# Mutating a nanobody against an L,D-TPase domain protein

The target is an L,D-TPase catalytic domain-containing protein from Betaproteobacteria.

Target sequence: MQPAPLGVTRQLLVVVAPSWGSPAGQLQRYERAGKEASWHACSAMVAVSLGRAGLAWGRGLHPLVGSGGPEKREGDGCAPAGIFAITSLFGYAPADSTFARSAKLPYQSATLDLKAIDDPASVHYNRIVDVSAVASPDWVSCEDMLRDDGRYAVGAVVGHNAEPPAAGAGSCIFLHVWERAGVPTAGCTAMALADMTAIAGWLDASAMPLLVQLPKAEYESLCAVWDLPACAA

Starting nanobody (VHH), numbered sequentially along the chain: QGQLVESGGGLVQPGGSLRLSCADAGSTSTDSVMAWYRQAPGKERELVARIQSKGHIKYADFVKGRFTISRDNAKSTLYLQMNSLKPEDTAMYYCARFDVLEFVIEKYWGQGTRVTVSA

The two are predicted to dock like this:
Amino acid sequence: MQPAPLGVTRQLLVVVAPSWGSPAGQLQRYERAGKEASWHACSAMVAVSLGRAGLAWGRGLHPLVGSGGPEKREGDGCAPAGIFAITSLFGYAPADSTFARSAKLPYQSATLDLKAIDDPASVHYNRIVDVSAVASPDWVSCEDMLRDDGRYAVGAVVGHNAEPPAAGAGSCIFLHVWERAGVPTAGCTAMALADMTAIAGWLDASAMPLLVQLPKAEYESLCAVWDLPACAA
Amino acid sequence: QGQLVESGGGLVQPGGSLRLSCADAGSTSTDSVMAWYRQAPGKERELVARIQSKGHIKYADFVKGRFTISRDNAKSTLYLQMNSLKPEDTAMYYCARFDVLEFVIEKYWGQGTRVTVSA
């Protein structure tokens, strides 16, 4: 498992927060030519907002971690720590727009029918669904992907608790646009519109993009073991 | 924006009905969402119902089948049929148009129409 957490990915988003409780962090993009090549930074660091309660261990591609740090639960106000696939994009741009046609991940254009299901009792829990394609909706709560603000104008799905979802372990975790700089999220990772747009255009399914999101101390201790970029000596 | 004009508010007894209208003279005919919001004294503005140009509709939970949103595209008019009114429905009701652009939502608001439900 240890040499496998990043696999053959060629694109990595790295988010580092000062501590488990920090509602803010820094994001940097990395590329490598292949599994045996070194990571190199391909962007400047940019500010991100994290959960209002900081970070908690998510359910992702990383090995199960012992007693170090909190474990993520639904409604805990934490963004997930760990290694996660970035699987699809969403946004307000129409499906026939230049942005949508240029996307290198699957893209869903938001309508009033596009929902993220956060009801742990639903068979659709932790999925984005088009309700017009669902014969028997079974949830009593969900998020609208077409909001009345710009927060979901462009975003990406983070693979926390995805395969299979464990009820109550947290759901509907995205990268998206922040309300404004300095405002924490309920559990997503959020950033300025320009930064999120640049990330969305950069993400490429053929590179198998991943997110690594960790407190600084954990990043330093796992850096060599997980083959992460920019390890301190 | 000064282009959305609500009408149809008034005083009504519990159990009564009202039909709100919103004239949208400034429509750009883009792919827009129209909505009714309400704001009771001392409370935050809250969604009542939304309708997209292709007829996708969402109601707030408190509506419970009592209100019906509709849109007449030929007249550029949004409606809210309000039945079985309760004192809790007393509020200023606002029409809104949200023009959904590639990376931003542009919001336009009406001035509001008052609905009072009292015995």

All structures here are computed, so every effect on binding is a prediction rather than a measurement.

## 1. Gln52Ser

Q: What consequence does Gln52Ser, in the binder's CDR2, have for binding?

A: Predicted binding becomes much weaker. Gln52 rests against the target's Thr111 and Leu112 and hydrogen-bonds to the Leu112 backbone. The serine variant cannot be placed reliably, so the cause is uncertain. The starting design remains the parent, the best design so far.

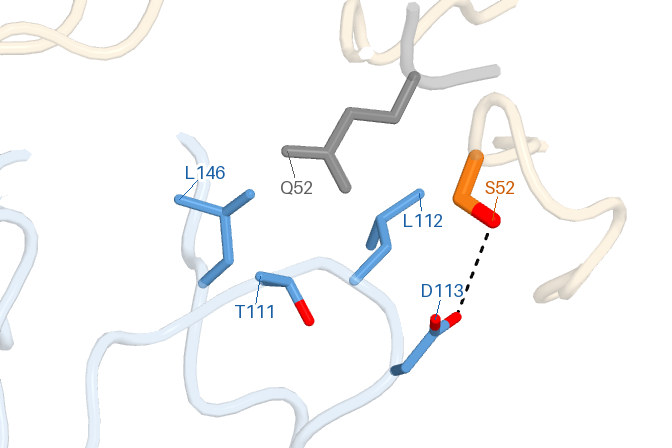
Gln52Ser beside target Thr111 and Leu112, with the old side chain gray, the new one orange and target residues blue. Only one of the repeated predictions is pictured each time, with dashes for its possible hydrogen bonds; the description keeps to bonds found in a majority of the models.

## 2. Ile105Tyr

Q: Would Ile105Tyr, in CDR3, disrupt binding?

A: Yes, modelled binding is badly disrupted. Ile105 lies against the target's Tyr92 and Asp148, and with tyrosine no convincing bound arrangement emerges. The larger, rigid ring may not fit there.

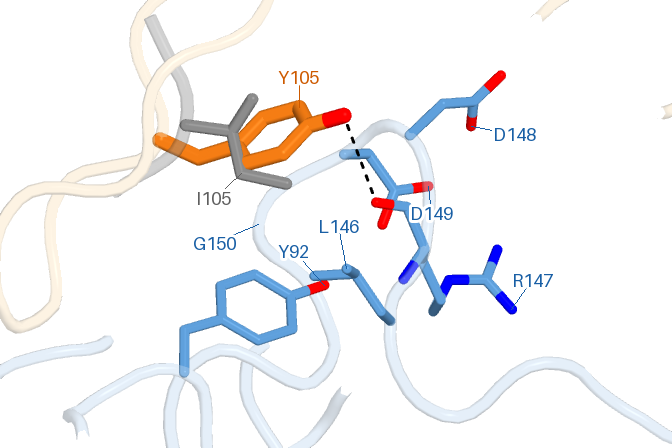
Ile105Tyr with target Tyr92, Asp148 and Asp149.

## 3. Gln52Asp

Q: Should Gln52Asp go into the affinity-maturation round?

A: It is optional; predicted binding seems unaffected. Aspartate only grazes target Leu112, giving up the backbone hydrogen bond and the Thr111 contact. Losing these is therefore unlikely to explain the serine result on its own. The parent keeps Gln52.

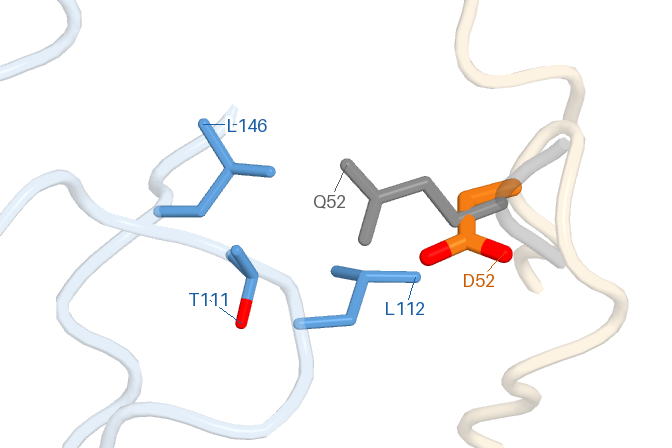
Gln52Asp with target Thr111, Leu112 and Leu146.

## 4. Ile51Asn

Q: After Ile51Asn, in CDR2, does the nanobody bind more or less avidly?

A: Less avidly, the prediction suggests. Ile51 hardly reaches target Leu112, and the variant has no dependable placement. Isoleucine here usually faces a nanobody's core, so a polar replacement may unsettle the loop.

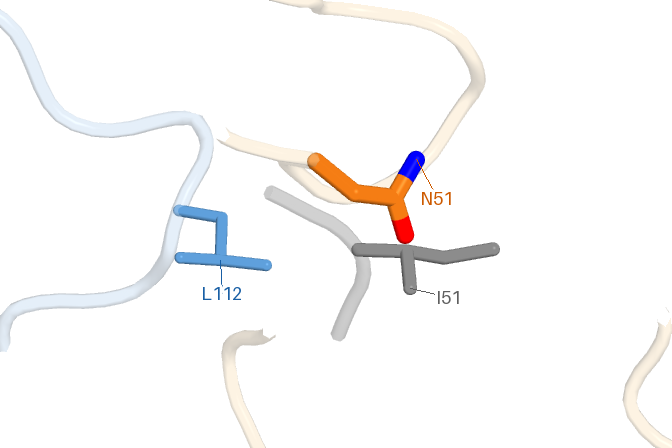
Ile51Asn near target Leu112.

## 5. Arg50Lys

Q: True or false: Arg50Lys, in CDR2, would cost the binder some binding.

A: False; it gains predicted binding. Arg50 leans on target Leu112, forms a salt bridge with Asp144 and hydrogen-bonds to the Leu146 backbone. Lysine retains the positive charge but only the Leu112 contact, so the contacts do not explain the gain. This variant becomes the parent.

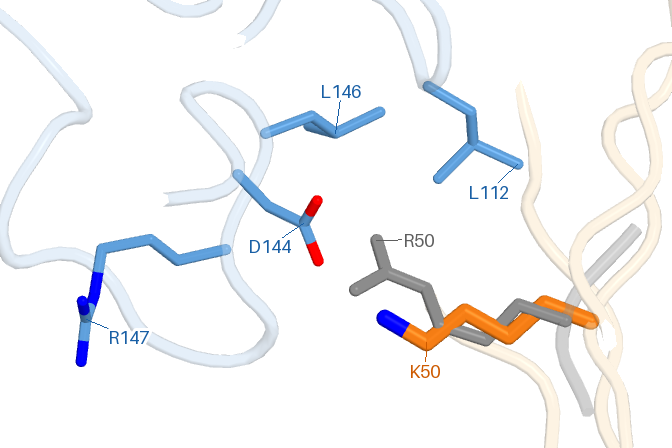
Arg50Lys with target Leu112, Asp144 and Leu146.

## 6. Phe103Glu

Q: What does Phe103Glu, in CDR3, do to binding?

A: Computed binding becomes far weaker. In the parent, Phe103 nestles among the target's Phe99, Val154, Leu193 and Thr197. The variant finds no clear way to sit on the target, plausibly because burying a charge in this largely hydrophobic pocket is costly.

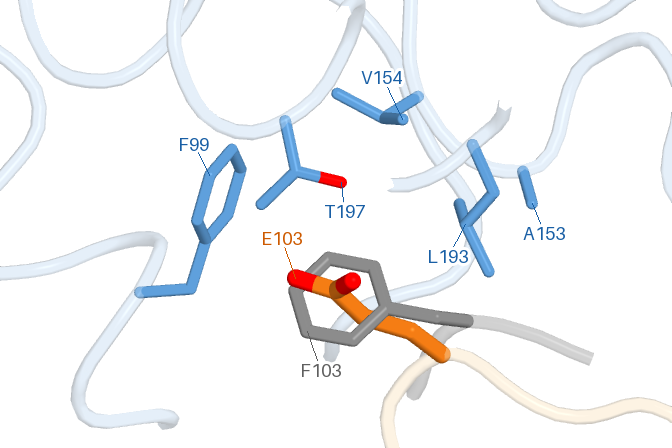
Phe103Glu laid onto the parent's pose, with target Phe99, Val154, Leu193 and Thr197.

## 7. Lys58Asn

Q: Would Lys58Asn, in CDR2, disrupt binding?

A: No, it enhances modelled binding. Lys58 pairs with target Asp144 but sits near the target's like-charged Lys115. Neutral asparagine hydrogen-bonds to Lys115 and the Leu112 backbone, while binder Lys50 takes over the Asp144 salt bridge. Repulsion seems to give way to attraction, and Asn58 is carried forward.

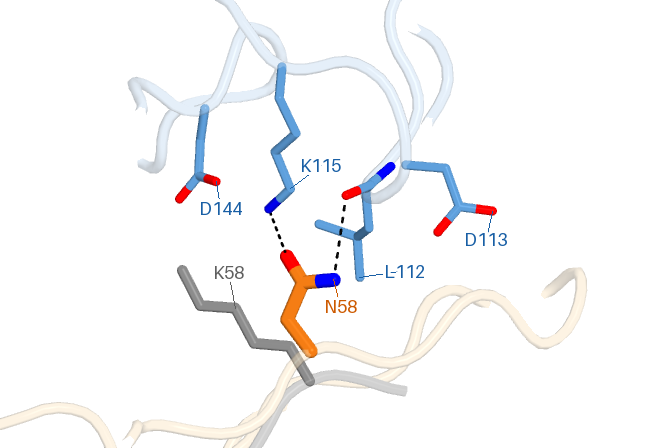
Lys58Asn with target Leu112, Lys115 and Asp144.

## 8. Phe103Leu

Q: Should Phe103Leu go into the affinity-maturation round?

A: No; it is predicted to undermine binding severely. The parent's ring presses on target Phe99 and Leu193, whereas leucine merely brushes Ala153, Val154, Leu193 and Thr197. Binder Val33 also loses its contact with target Leu112. Hydrophobicity apparently falls short without the size and shape to fill the pocket.

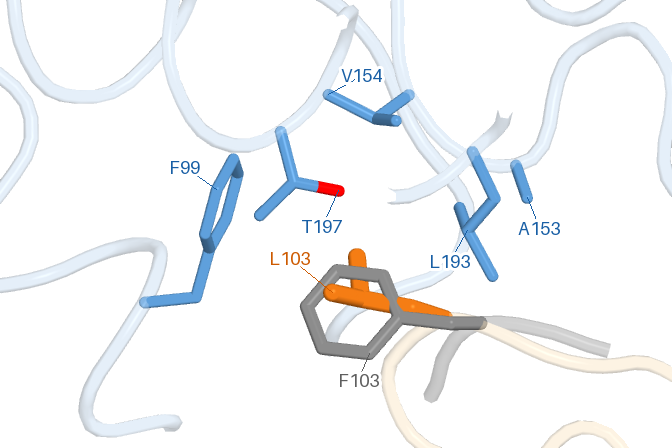
Phe103Leu with target Phe99, Ala153, Val154, Leu193 and Thr197.

## 9. Phe103Met

Q: After Phe103Met, does the nanobody bind more or less avidly?

A: Less avidly, as modelled. Methionine keeps the contact with target Phe99 and trades Leu193 for Val154. Its longer reach may explain why it fares less badly than leucine, though a flexible chain seems an imperfect substitute for the flat ring.

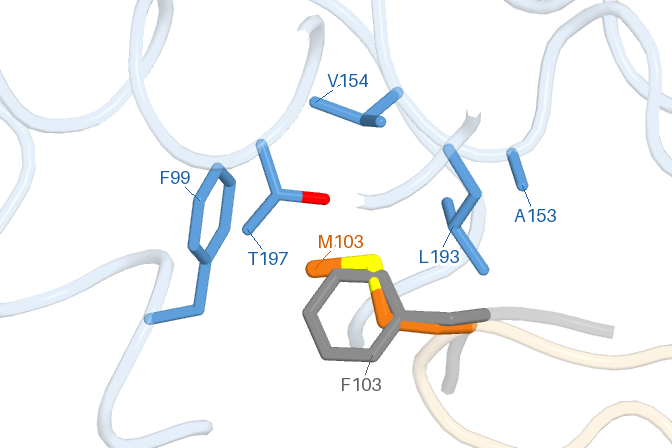
Phe103Met with target Phe99, Val154 and Leu193.

## 10. Val33Tyr

Q: True or false: Val33Tyr, in CDR1, would cost the binder some binding.

A: False; predicted binding stays about the same. Like valine, tyrosine rests on target Leu112, and it also reaches Leu146 and hydrogen-bonds to the Arg147 backbone. The added contacts bring no clear benefit, and the parent keeps Val33.

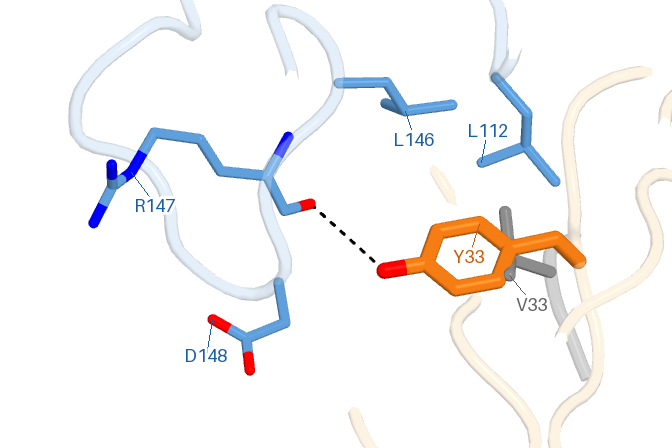
Val33Tyr with target Leu112, Leu146 and Arg147.

## 11. Val33Pro

Q: What consequence does Val33Pro have for binding?

A: Binding is expected to become much weaker. Valine sits against target Leu112, but the proline variant's placement is unresolved. Since the much larger tyrosine is tolerated, the likely problem is proline's constrained backbone and missing amide hydrogen.

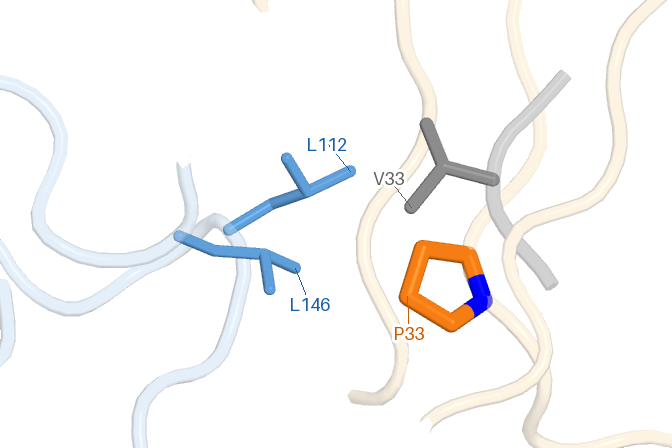
Val33Pro with target Leu112 and Leu146.

## 12. Val100Ile

Q: Would Val100Ile, in CDR3, disrupt binding?

A: No, it enhances predicted binding. Both side chains lie against the target's Tyr92 and Leu146. Isoleucine keeps valine's branching and adds a carbon, which probably fills the same hydrophobic space more snugly. Ile100 joins the parent.

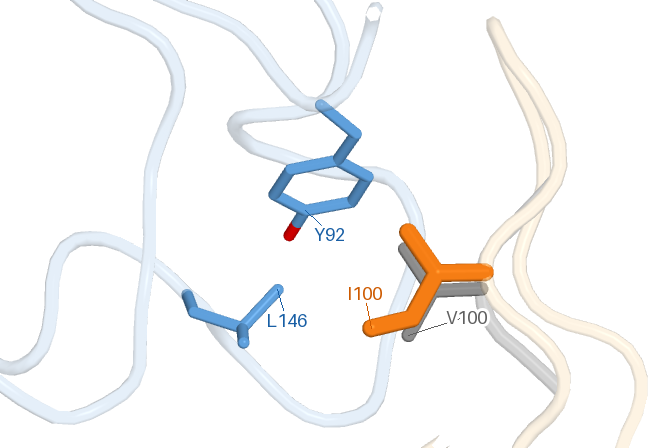
Val100Ile with target Tyr92 and Leu146.

## 13. Gln52Ser in the current parent

Q: With Lys50, Asn58 and Ile100 in place, should Gln52Ser go into affinity maturation?

A: No; it again sharply undermines computed binding. Serine still meets target Leu112 but lacks glutamine's backbone hydrogen bond and Thr111 contact. A hydrogen bond gained between binder Tyr37 and target Asp148 does not compensate. Serine may simply be too small, though the contacts leave unclear why aspartate is tolerated in the starting design.

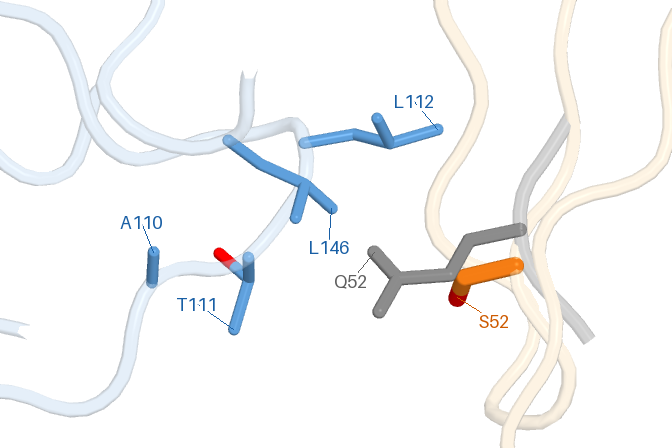
Gln52Ser with target Ala110, Thr111 and Leu112.

## 14. Ser29Phe

Q: After Ser29Phe, in CDR1, does the nanobody bind more or less avidly?

A: Far less avidly, by prediction. Neither residue touches the target consistently, yet binder Val33 loses target Leu112 and binder Lys50 loses its salt bridge to Asp144. Binder Tyr37 gains a hydrogen bond to target Asp148. The bulky ring may reshape CDR1 and shift the interface indirectly.

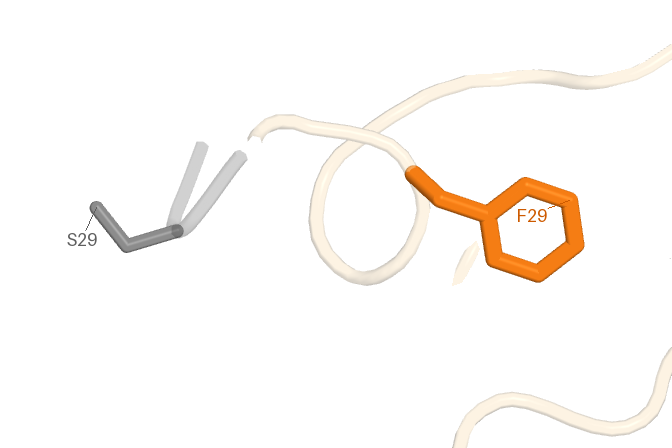
Ser29Phe, with the parent laid onto the new pose and no target residue close enough to draw.

## 15. Glu106Ile

Q: True or false: Glu106Ile, in CDR3, would cost the binder some binding.

A: True, and the predicted loss is large. Neither side chain makes lasting contact with the target, and binder Glu102 even gains a hydrogen bond from its backbone to that of target Ala93. The contacts do not account for this result.

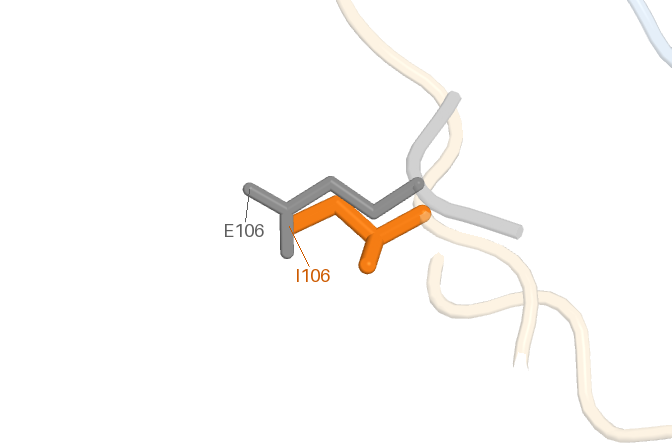
Glu106Ile, with no target residue near enough to show.

## 16. Ile57Thr

Q: What does Ile57Thr, in CDR2, do to binding?

A: Modelled binding becomes weaker. Ile57 has no persistent target contact, and threonine only skims target Leu112. Isoleucine may instead support the loop that presents its neighbours, His56 and Asn58.

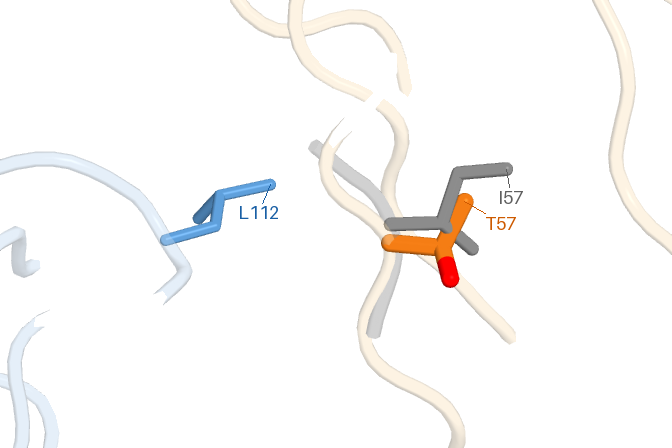
Ile57Thr near target Leu112.

## 17. Ile57Val

Q: Would Ile57Val disrupt binding?

A: Yes, predicted binding is weakened. Valine likewise stays off the target, but binder Asn58 loses its hydrogen bond to the target's Leu112 backbone, while binder Glu102 gains a backbone bond to target Ala93. Both polar and nonpolar replacements fall short, suggesting that isoleucine's bulk matters.

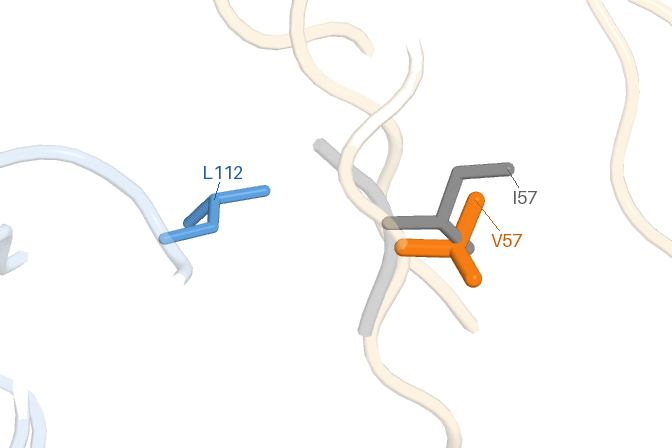
Ile57Val near target Leu112.

## The resulting design

The best design carries Arg50Lys, Lys58Asn and Val100Ile. It is predicted to bind far better than the start, with moderate confidence in the modelled interface.

Final sequence: QGQLVESGGGLVQPGGSLRLSCADAGSTSTDSVMAWYRQAPGKERELVAKIQSKGHINYADFVKGRFTISRDNAKSTLYLQMNSLKPEDTAMYYCARFDILEFVIEKYWGQGTRVTVSA

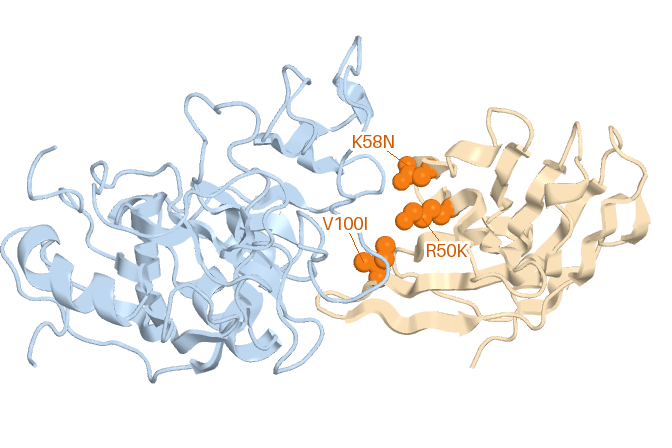
The final complex, with the target pale blue, the binder pale orange and the side chains changed by Arg50Lys, Lys58Asn and Val100Ile as orange spheres.

## What this target wants from a binder

The predictions favor an interface carried by CDR3 and CDR2. In CDR3, they prefer phenylalanine at 103 for the target's Phe99, Val154 and Leu193 pocket, and isoleucine at 100 and 105 against target Tyr92. Binder Phe98 and Lys107 meet target Asp148, though alternatives there are untested.

CDR2 gathers around target Leu112, joined by Val33 from CDR1. The favored arrangement has lysine at 50 facing target Asp144 and a neutral hydrogen-bonding asparagine at 58 beside target Lys115. Binder Gln52 bonds to the Leu112 backbone, and the untested His56 to target Asp113.

The predictions argue against a charged or aliphatic residue at 103, tyrosine at 105, serine at 52 and proline at 33. They also favor keeping the binder's Ser29, Ile51, Ile57 and Glu106: these scarcely meet the target, yet every mutation tried at them lowers predicted binding.